# Reshaping a helical minibinder against a DivIVA domain-containing protein

The binder covers a surface of the target, a DivIVA domain-containing protein, that is built mostly from loops and carries both hydrophobic and acidic side chains. The starting design is a 90-residue minibinder that meets this surface with its first and third helices.

Target sequence: MATDRPVAVLPPAPDGGRRVRIGGRFVGIAYRPLDVVAFVQEAGLQDWDEMDVVQSALIDWQGGGPETWEA

Starting design: SAETNQMLFELHIAASMANSRAIRLMRAGGDERKALEAVEHARKVHAEVDKIVSKYDTEIAREIRRALPKGARKLERELREFKRRQGLPQ

In silico complex, binder last:
């Protein structure tokens, strides 16, 4: 899905997890919000926690919010 | 625009990484001069990022403007503790 936000969390896939893109680059698969925290911290926002990931406008939660992890 | 949002994200990252490097150096307890130089660099990066971000009135720009002071306060707290540990004047 196209997005104008720098972080995209794609919809839960049938094979499990949500693919994550940062700056348009695939960085991995998240299975819970804490995995997204780790990806964002690795990108450089090292002070971020789960609340930041859940609430931030930088992140486009596609096809379901941070509470949705099943296809 | 996606290009503008990506630039704002990269600026936020730059400020965050400069802060984190300064804090790591202060906590490491090694080269005092290098740690203080990293703090000054982080302050300059923070000021420049704030100036650029403030030119935009987007949801992302507003979020970053709220986040930058939190990082700056953390840096200054760490510096106060570092100076105390090192016996430096406040």
């Amino acid at each position: 899905m196209a997005t104008d936000r720098p972080v995209a969390v794609l919809p839960p896939a049938p094979d499990g997890g949500r693919r994550v893109r940062i700056g348009g680059r695939f960085v991995g698969i998240a299975y819970r919000p804490l995995d997204v925290v780790a990806f964002v911290q690795e990108a450089g926002l090292q002070d971020w926690d789960e609340m930041d990931v859940v609430q931030s406008a930088l992140i486009d939660w596609q096809g379901g919010g941070p509470e949705t992890w099943e296809a | 625009s996606a290009e503008t949002n990506q630039m704002l994200f990269e600026l936020h990252i730059a400020a965050s990484m400069a802060n984190s490097r300064a804090i790591r150096l202060m906590r490491a307890g090694g080269d005092e001069r290098k740690a203080l130089e990293a703090v000054e660099h982080a302050r300059k990066v923070h000021a420049e990022v704030d100036k650029i971000v403030s030119k935009y009135d987007t949801e992302i720009a507003r979020e970053i403007r709220r986040a930058l002071p939190k990082g700056a306060r953390k840096l200054e707290r760490e510096l106060r503790e570092f100076k105390r540990r090192q016996g430096l004047p406040q």

All structures and outcomes here are computed predictions, and none has been tested by experiment. Each round is made from the best design so far and compared with it.

## Round 1: E63D and A67R

Together, E63D and A67R are predicted to stabilize the complex greatly, and both are carried forward. On helix 3, the shorter D63 keeps the glutamate's hydrogen bonds to target S56 and the backbone of A57, and also rests against A57. Where A67 has no lasting contact, R67 lies against target W48 and S56 and forms a salt bridge with D52. Binder K70 also pairs with target D52 and binder S20 settles against target Q46, while binder K74 loses its bridge to target D47.

A long, positive side chain plausibly suits this aromatic and acidic patch, though the gain cannot be divided between the two changes.

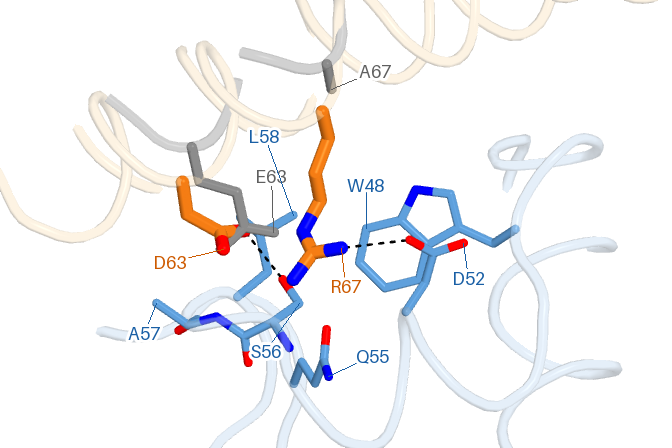
E63D and A67R beside target W48, D52, S56 and A57, with old side chains in gray, new ones in orange and target residues in blue. Each close-up shows one of several predicted models, with close polar atoms joined by dashes; the description keeps to bonds found in a majority of the models.

## Round 2: S16D and K70I

S16D with K70I brings a large predicted loss and is dropped. S16, on helix 1, hydrogen-bonds to target D47 and the backbone of G44 and Q46, while binder K70 bridges to target D49 and D52. The variant cannot be placed reliably on the target, so its contacts are unknown. Adding an acid and removing a base probably both work against so negative a surface.

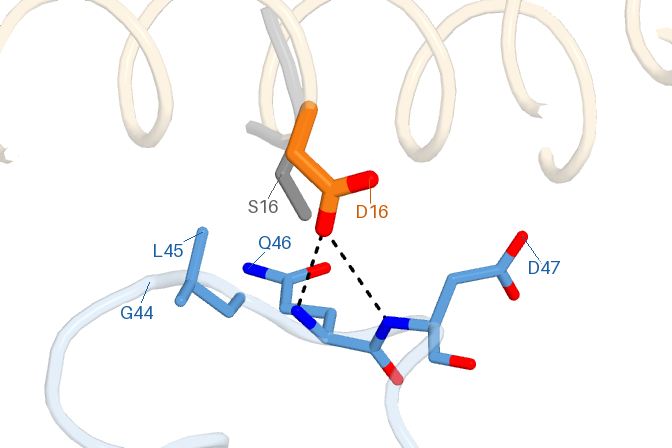
S16D with target G44, L45, Q46 and D47.

## Round 3: R24Q and D63N

R24Q and D63N are predicted to destabilize the complex severely, so neither stays. R24, on helix 1, only grazes target Q46, whereas D63 hydrogen-bonds to target S56 and A57. The binder now sits differently, and neither new amide holds a contact. Asparagine is close to aspartate in shape, which suggests that the carboxylate matters at position 63, although R24Q may contribute.

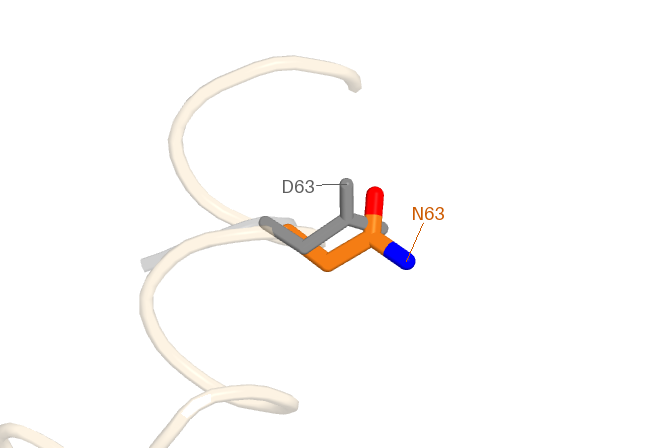
D63N, with the old binder superimposed on the new pose.

## Round 4: A2L and N5E

A large predicted loss follows from A2L and N5E, and they are discarded. At the start of helix 1, L2 touches target D4 as the alanine does. E5, however, loses the asparagine's hydrogen bond to the D4 backbone and hardly reaches that residue. Glutamate has no side-chain hydrogen bond donor and brings a like charge toward D4, either of which could explain the result.

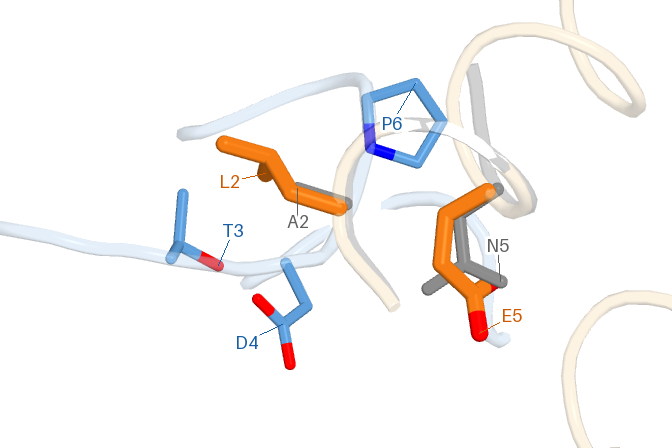
N5E and A2L near target T3, D4 and P6.

## Round 5: H12L and S20G

H12L and S20G give a predicted gain and join the best design so far. On helix 1, H12 contacts target L45 and W48, while L12 contacts only L45. G20 gives up the serine's hydrogen bond and most of its contact with target Q46. On helix 3, R67 adds packing against target D52, and K74 regains its salt bridge to target D47. Leucine may be a better nonpolar partner for L45, but the benefit could also come from G20 or the adjustments along helix 3.

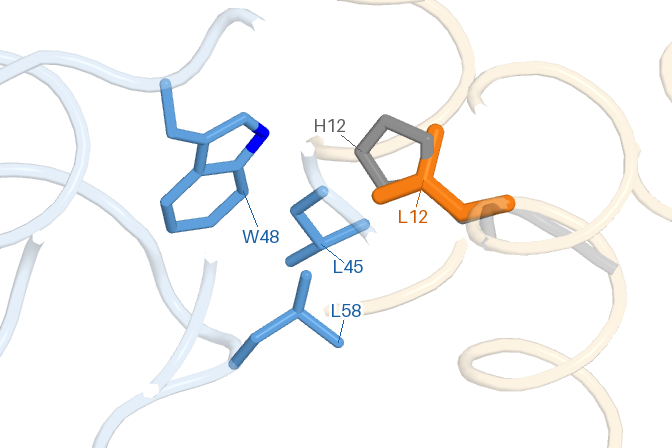
H12L among target L45, W48 and L58.

## Round 6: N5E and I60K

Combining N5E with I60K is predicted to destabilize the complex strongly, and the pair is set aside. N5 bonds to the backbone of target D4, and I60, on helix 3, lies against target R5 and A57. The binder moves to another pose in which neither replacement keeps a contact. Beyond the lost hydrogen bond, a lysine may be poorly tolerated beside the positive R5.

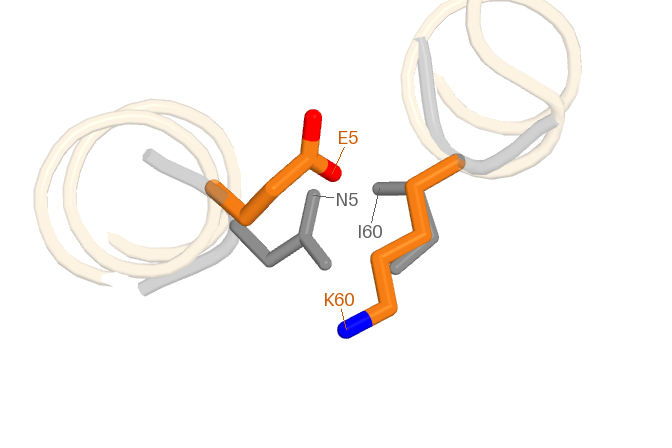
I60K and N5E, with the old binder overlaid on the new pose.

## Round 7: E59R and D63S

For E59R and D63S the predicted loss is large, and neither is kept. Both original helix 3 residues touch target A57, with D63 also supplying hydrogen bonds to S56 and the A57 backbone. The binder shifts, leaving R59 and S63 without stable partners. Serine may be too short to replace the carboxylate, though the charge reversal at position 59 could matter too.

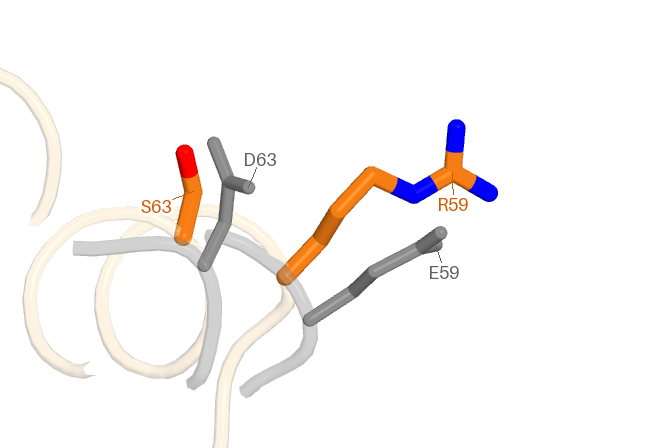
D63S and E59R, with the old binder aligned to the new pose.

## Round 8: N5E and D63L

N5E and D63L produce a steep predicted loss and are not retained. E5 leaves target D4, and L63 trades the bonds to target S56 and A57 for nonpolar contact with L58. Binder F9 loses target V7 and L58, and binder S16 swaps its bond to target G44 for bonds to D47. The new contacts apparently cannot make up for the missing polar anchors and aromatic packing.

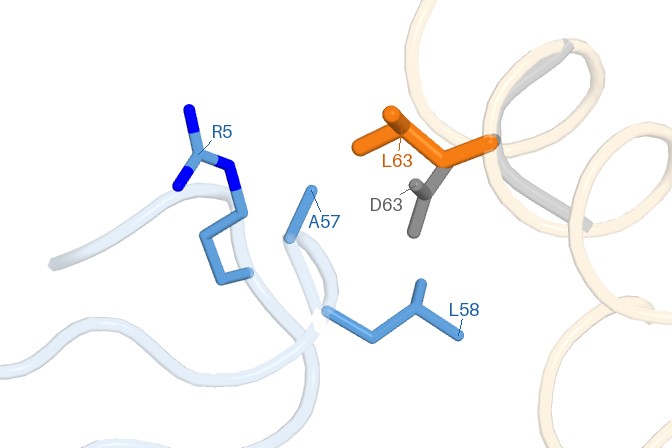
D63L near target R5, A57 and L58, with the old binder laid over the new pose.

## Round 9: A2R and K74H

A2R and K74H leave predicted stability about the same, so the best design so far stands. R2 touches target D4 as A2 does, without forming a salt bridge. H74, on helix 3, loses the lysine's bridge to target D47 and only brushes it. That bridge seems dispensable, unless the two changes offset each other.

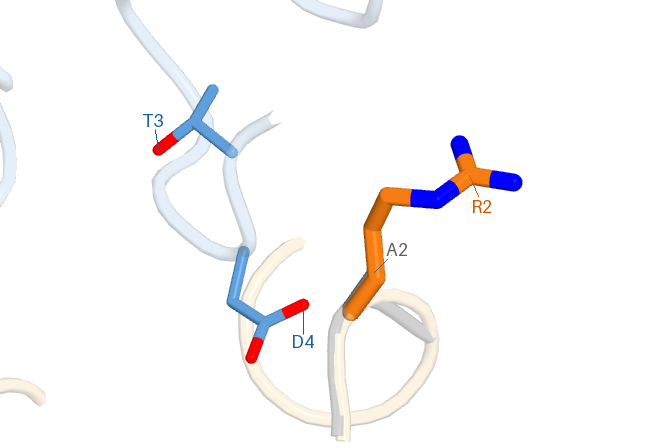
A2R next to target T3 and D4.

## Round 10: I13S and I64M

I13S and I64M are predicted to destabilize the complex greatly and are dropped. I13, on helix 1, covers target G44 and L45. Serine gains a hydrogen bond to the backbone of target A43 but no longer reaches L45, and binder D63 loses its bond to target A57. Position 64 just skims target L58 with either side chain, so reduced hydrophobic cover at position 13 is the likelier cause.

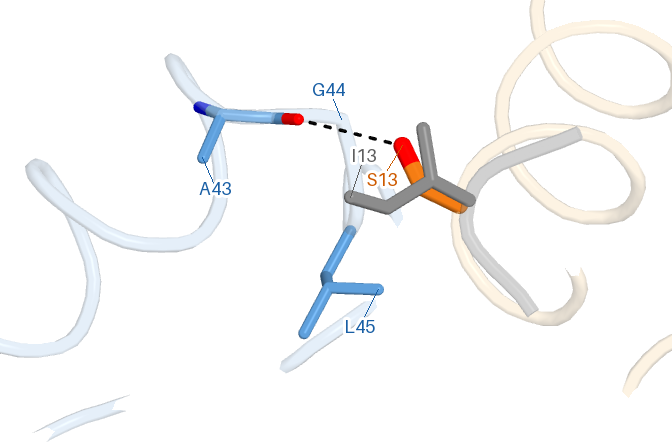
I13S with target A43, G44 and L45.

## Round 11: D63T and I64Y

The result of D63T with I64Y is a large predicted loss, and both are discarded. No dependable binding pose emerges, so new contacts cannot explain it. Threonine may fail to reproduce the aspartate's bonds to target S56 and A57, or tyrosine may be too bulky where I64 sits at the edge of target L58.

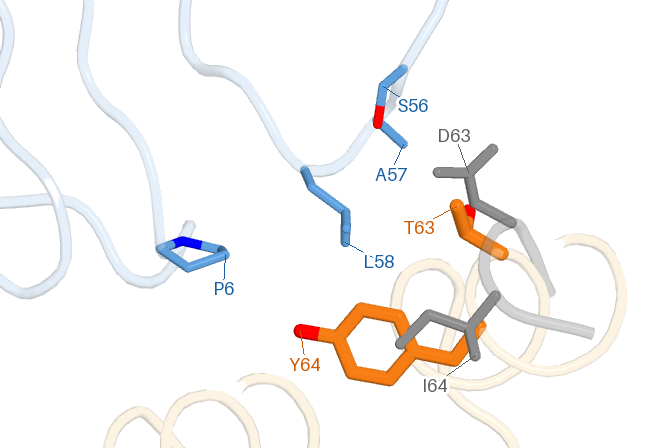
D63T and I64Y with target P6, S56, A57 and L58.

## Round 12: I13V and R67A

I13V and R67A are predicted to destabilize the complex and go no further. V13 preserves the isoleucine's contacts with target G44 and L45. A67 loses all of the arginine's, including the packing on target W48 and S56 and the salt bridge to D52. This points toward position 67, although the smaller valine may also cost something.

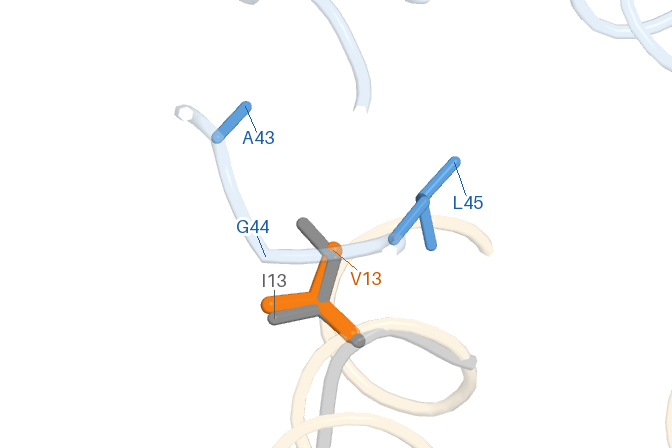
I13V beside target A43, G44 and L45.

## Round 13: N5S and P69A

With N5S and P69A, predicted stability is essentially unchanged, and they are not adopted. S5 keeps the hydrogen bond to the backbone of target D4 and adds packing there, while position 69 on helix 3 has no regular target contact in either form. A few neighboring contacts rearrange, including a new bond from the backbone of binder A2 to D4. A small polar residue appears able to stand in for N5.

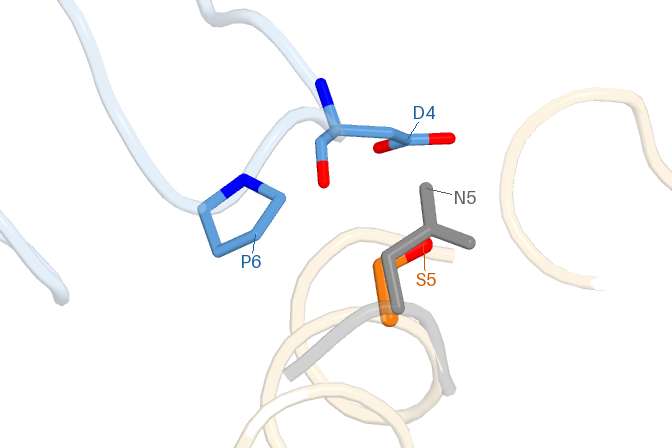
N5S near target D4 and P6.

## Round 14: S16N and R67K

S16N and R67K bring a predicted loss, so both are left behind. N16 still touches target L45, but its backbone partners shift from G44 and Q46 to Q46 and D47. K67 reaches target W48 and D52 yet lacks the salt bridge and the S56 contact. Positive charge alone may not replace arginine's broad guanidinium group, though the shifted bonds at position 16 are another candidate.

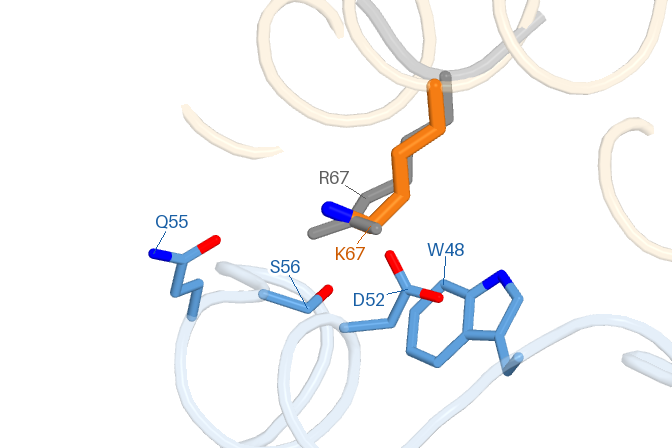
R67K among target W48, D52, Q55 and S56.

## Round 15: N5T and M17Q

The pair N5T and M17Q is predicted to destabilize the complex and is not kept. T5 rests against target D4 and P6 without the asparagine's hydrogen bond, and binder D63 loses its bond to target A57. On helix 1, Q17 contacts target G44 as the methionine does. The missing bonds offer the simplest explanation.

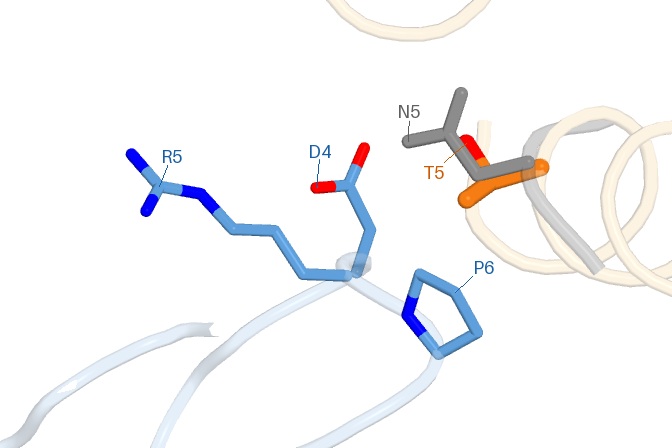
N5T with target D4, R5 and P6.

## Round 16: N5L and R24M

A predicted loss accompanies N5L and R24M, and neither carries forward. L5 touches target D4 but cannot hydrogen-bond through its side chain, and M24 loses the arginine's bond to target Q46. Binder I64 gains contact with target L58, which seems too little to repay two polar links.

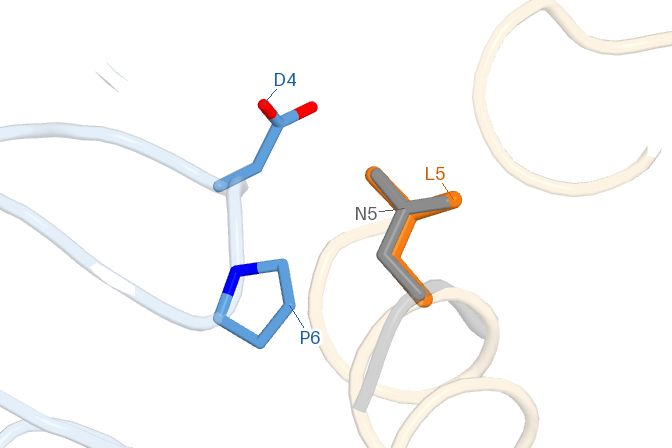
N5L beside target D4 and P6.

## Round 17: M17F and R67W

M17F and R67W are predicted to destabilize the complex sharply and are set aside. Where M17 lies on target G44, F17 makes a backbone hydrogen bond to it and leans on Q46. W67 contacts target D47 and W48 but gives up D52 and S56. Binder S16 loses target G44 and, along with binder N19, bonds to target D47. The aromatic rings may displace helix 1 while sacrificing the salt bridge.

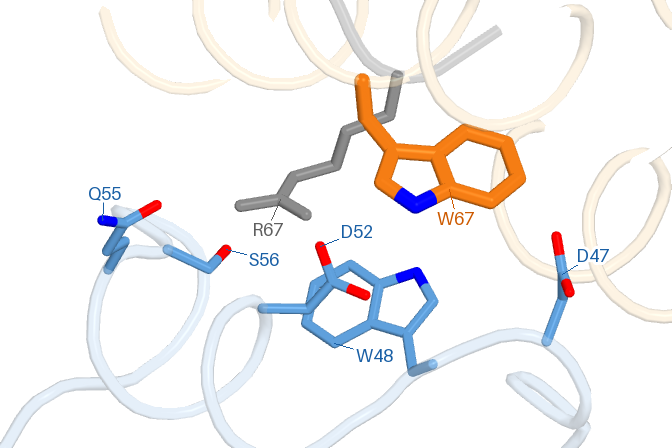
R67W among target D47, W48, D52 and S56.

## Round 18: I13N and G20A

I13N with G20A gives a large predicted loss and is dropped. N13 retains contact with target G44 and L45 and adds a bond to the A43 backbone, while A20 meets target Q46 more fully than glycine does. Across the interface, binder D63 loses its bond to target A57, and binder K74 leaves target D47. As with serine, a polar group at position 13 seems a poor match for L45, although the added methyl at position 20 may also shift the binder.

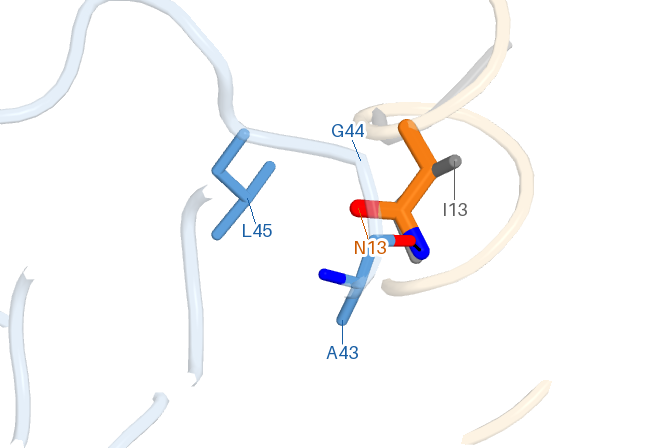
I13N next to target A43, G44 and L45.

## The design with H12L, S20G, E63D and A67R

The best design overall comes from round 5. It shows a large predicted gain over the start, and its interface is modelled with confidence.

Final sequence: SAETNQMLFELLIAASMANGRAIRLMRAGGDERKALEAVEHARKVHAEVDKIVSKYDTEIARDIRRRLPKGARKLERELREFKRRQGLPQ

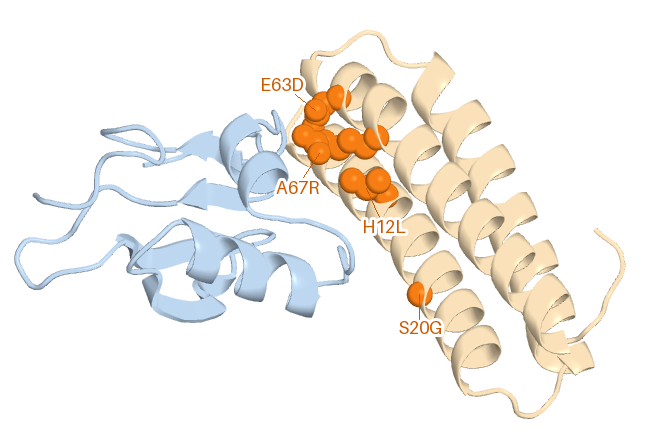
The whole final complex, with the target in pale blue, the binder in pale orange and side chains that differ from the start as orange spheres.

## What this target wants from a binder

Every change comes paired with another, so preferences at single positions are inferences. On helix 1, the predictions favor a hydrophobic group of F9, L12 and I13 around target L45. F9, which is never varied, also reaches target P6, V7, I22 and L58. Small polar residues flank this group and bond to the target's backbone: asparagine or serine at position 5 for target D4, and serine at position 16 for target G44 and Q46. Glycine is accommodated at position 20.

On helix 3, they favor aspartate at position 63 for target S56 and A57, and arginine at position 67 to span target W48, D52 and S56. I60 supplies nonpolar contact nearby. Binder positions 2, 69 and 74 look more tolerant.

The predictions argue against acids at binder positions 5 and 16, polar residues at 13, lysine at 60, uncharged replacements for D63, and exchanging R67 for alanine, lysine or tryptophan. An extra hydrogen bond or a larger side chain brings no predicted gain in the variants that disturb these central contacts.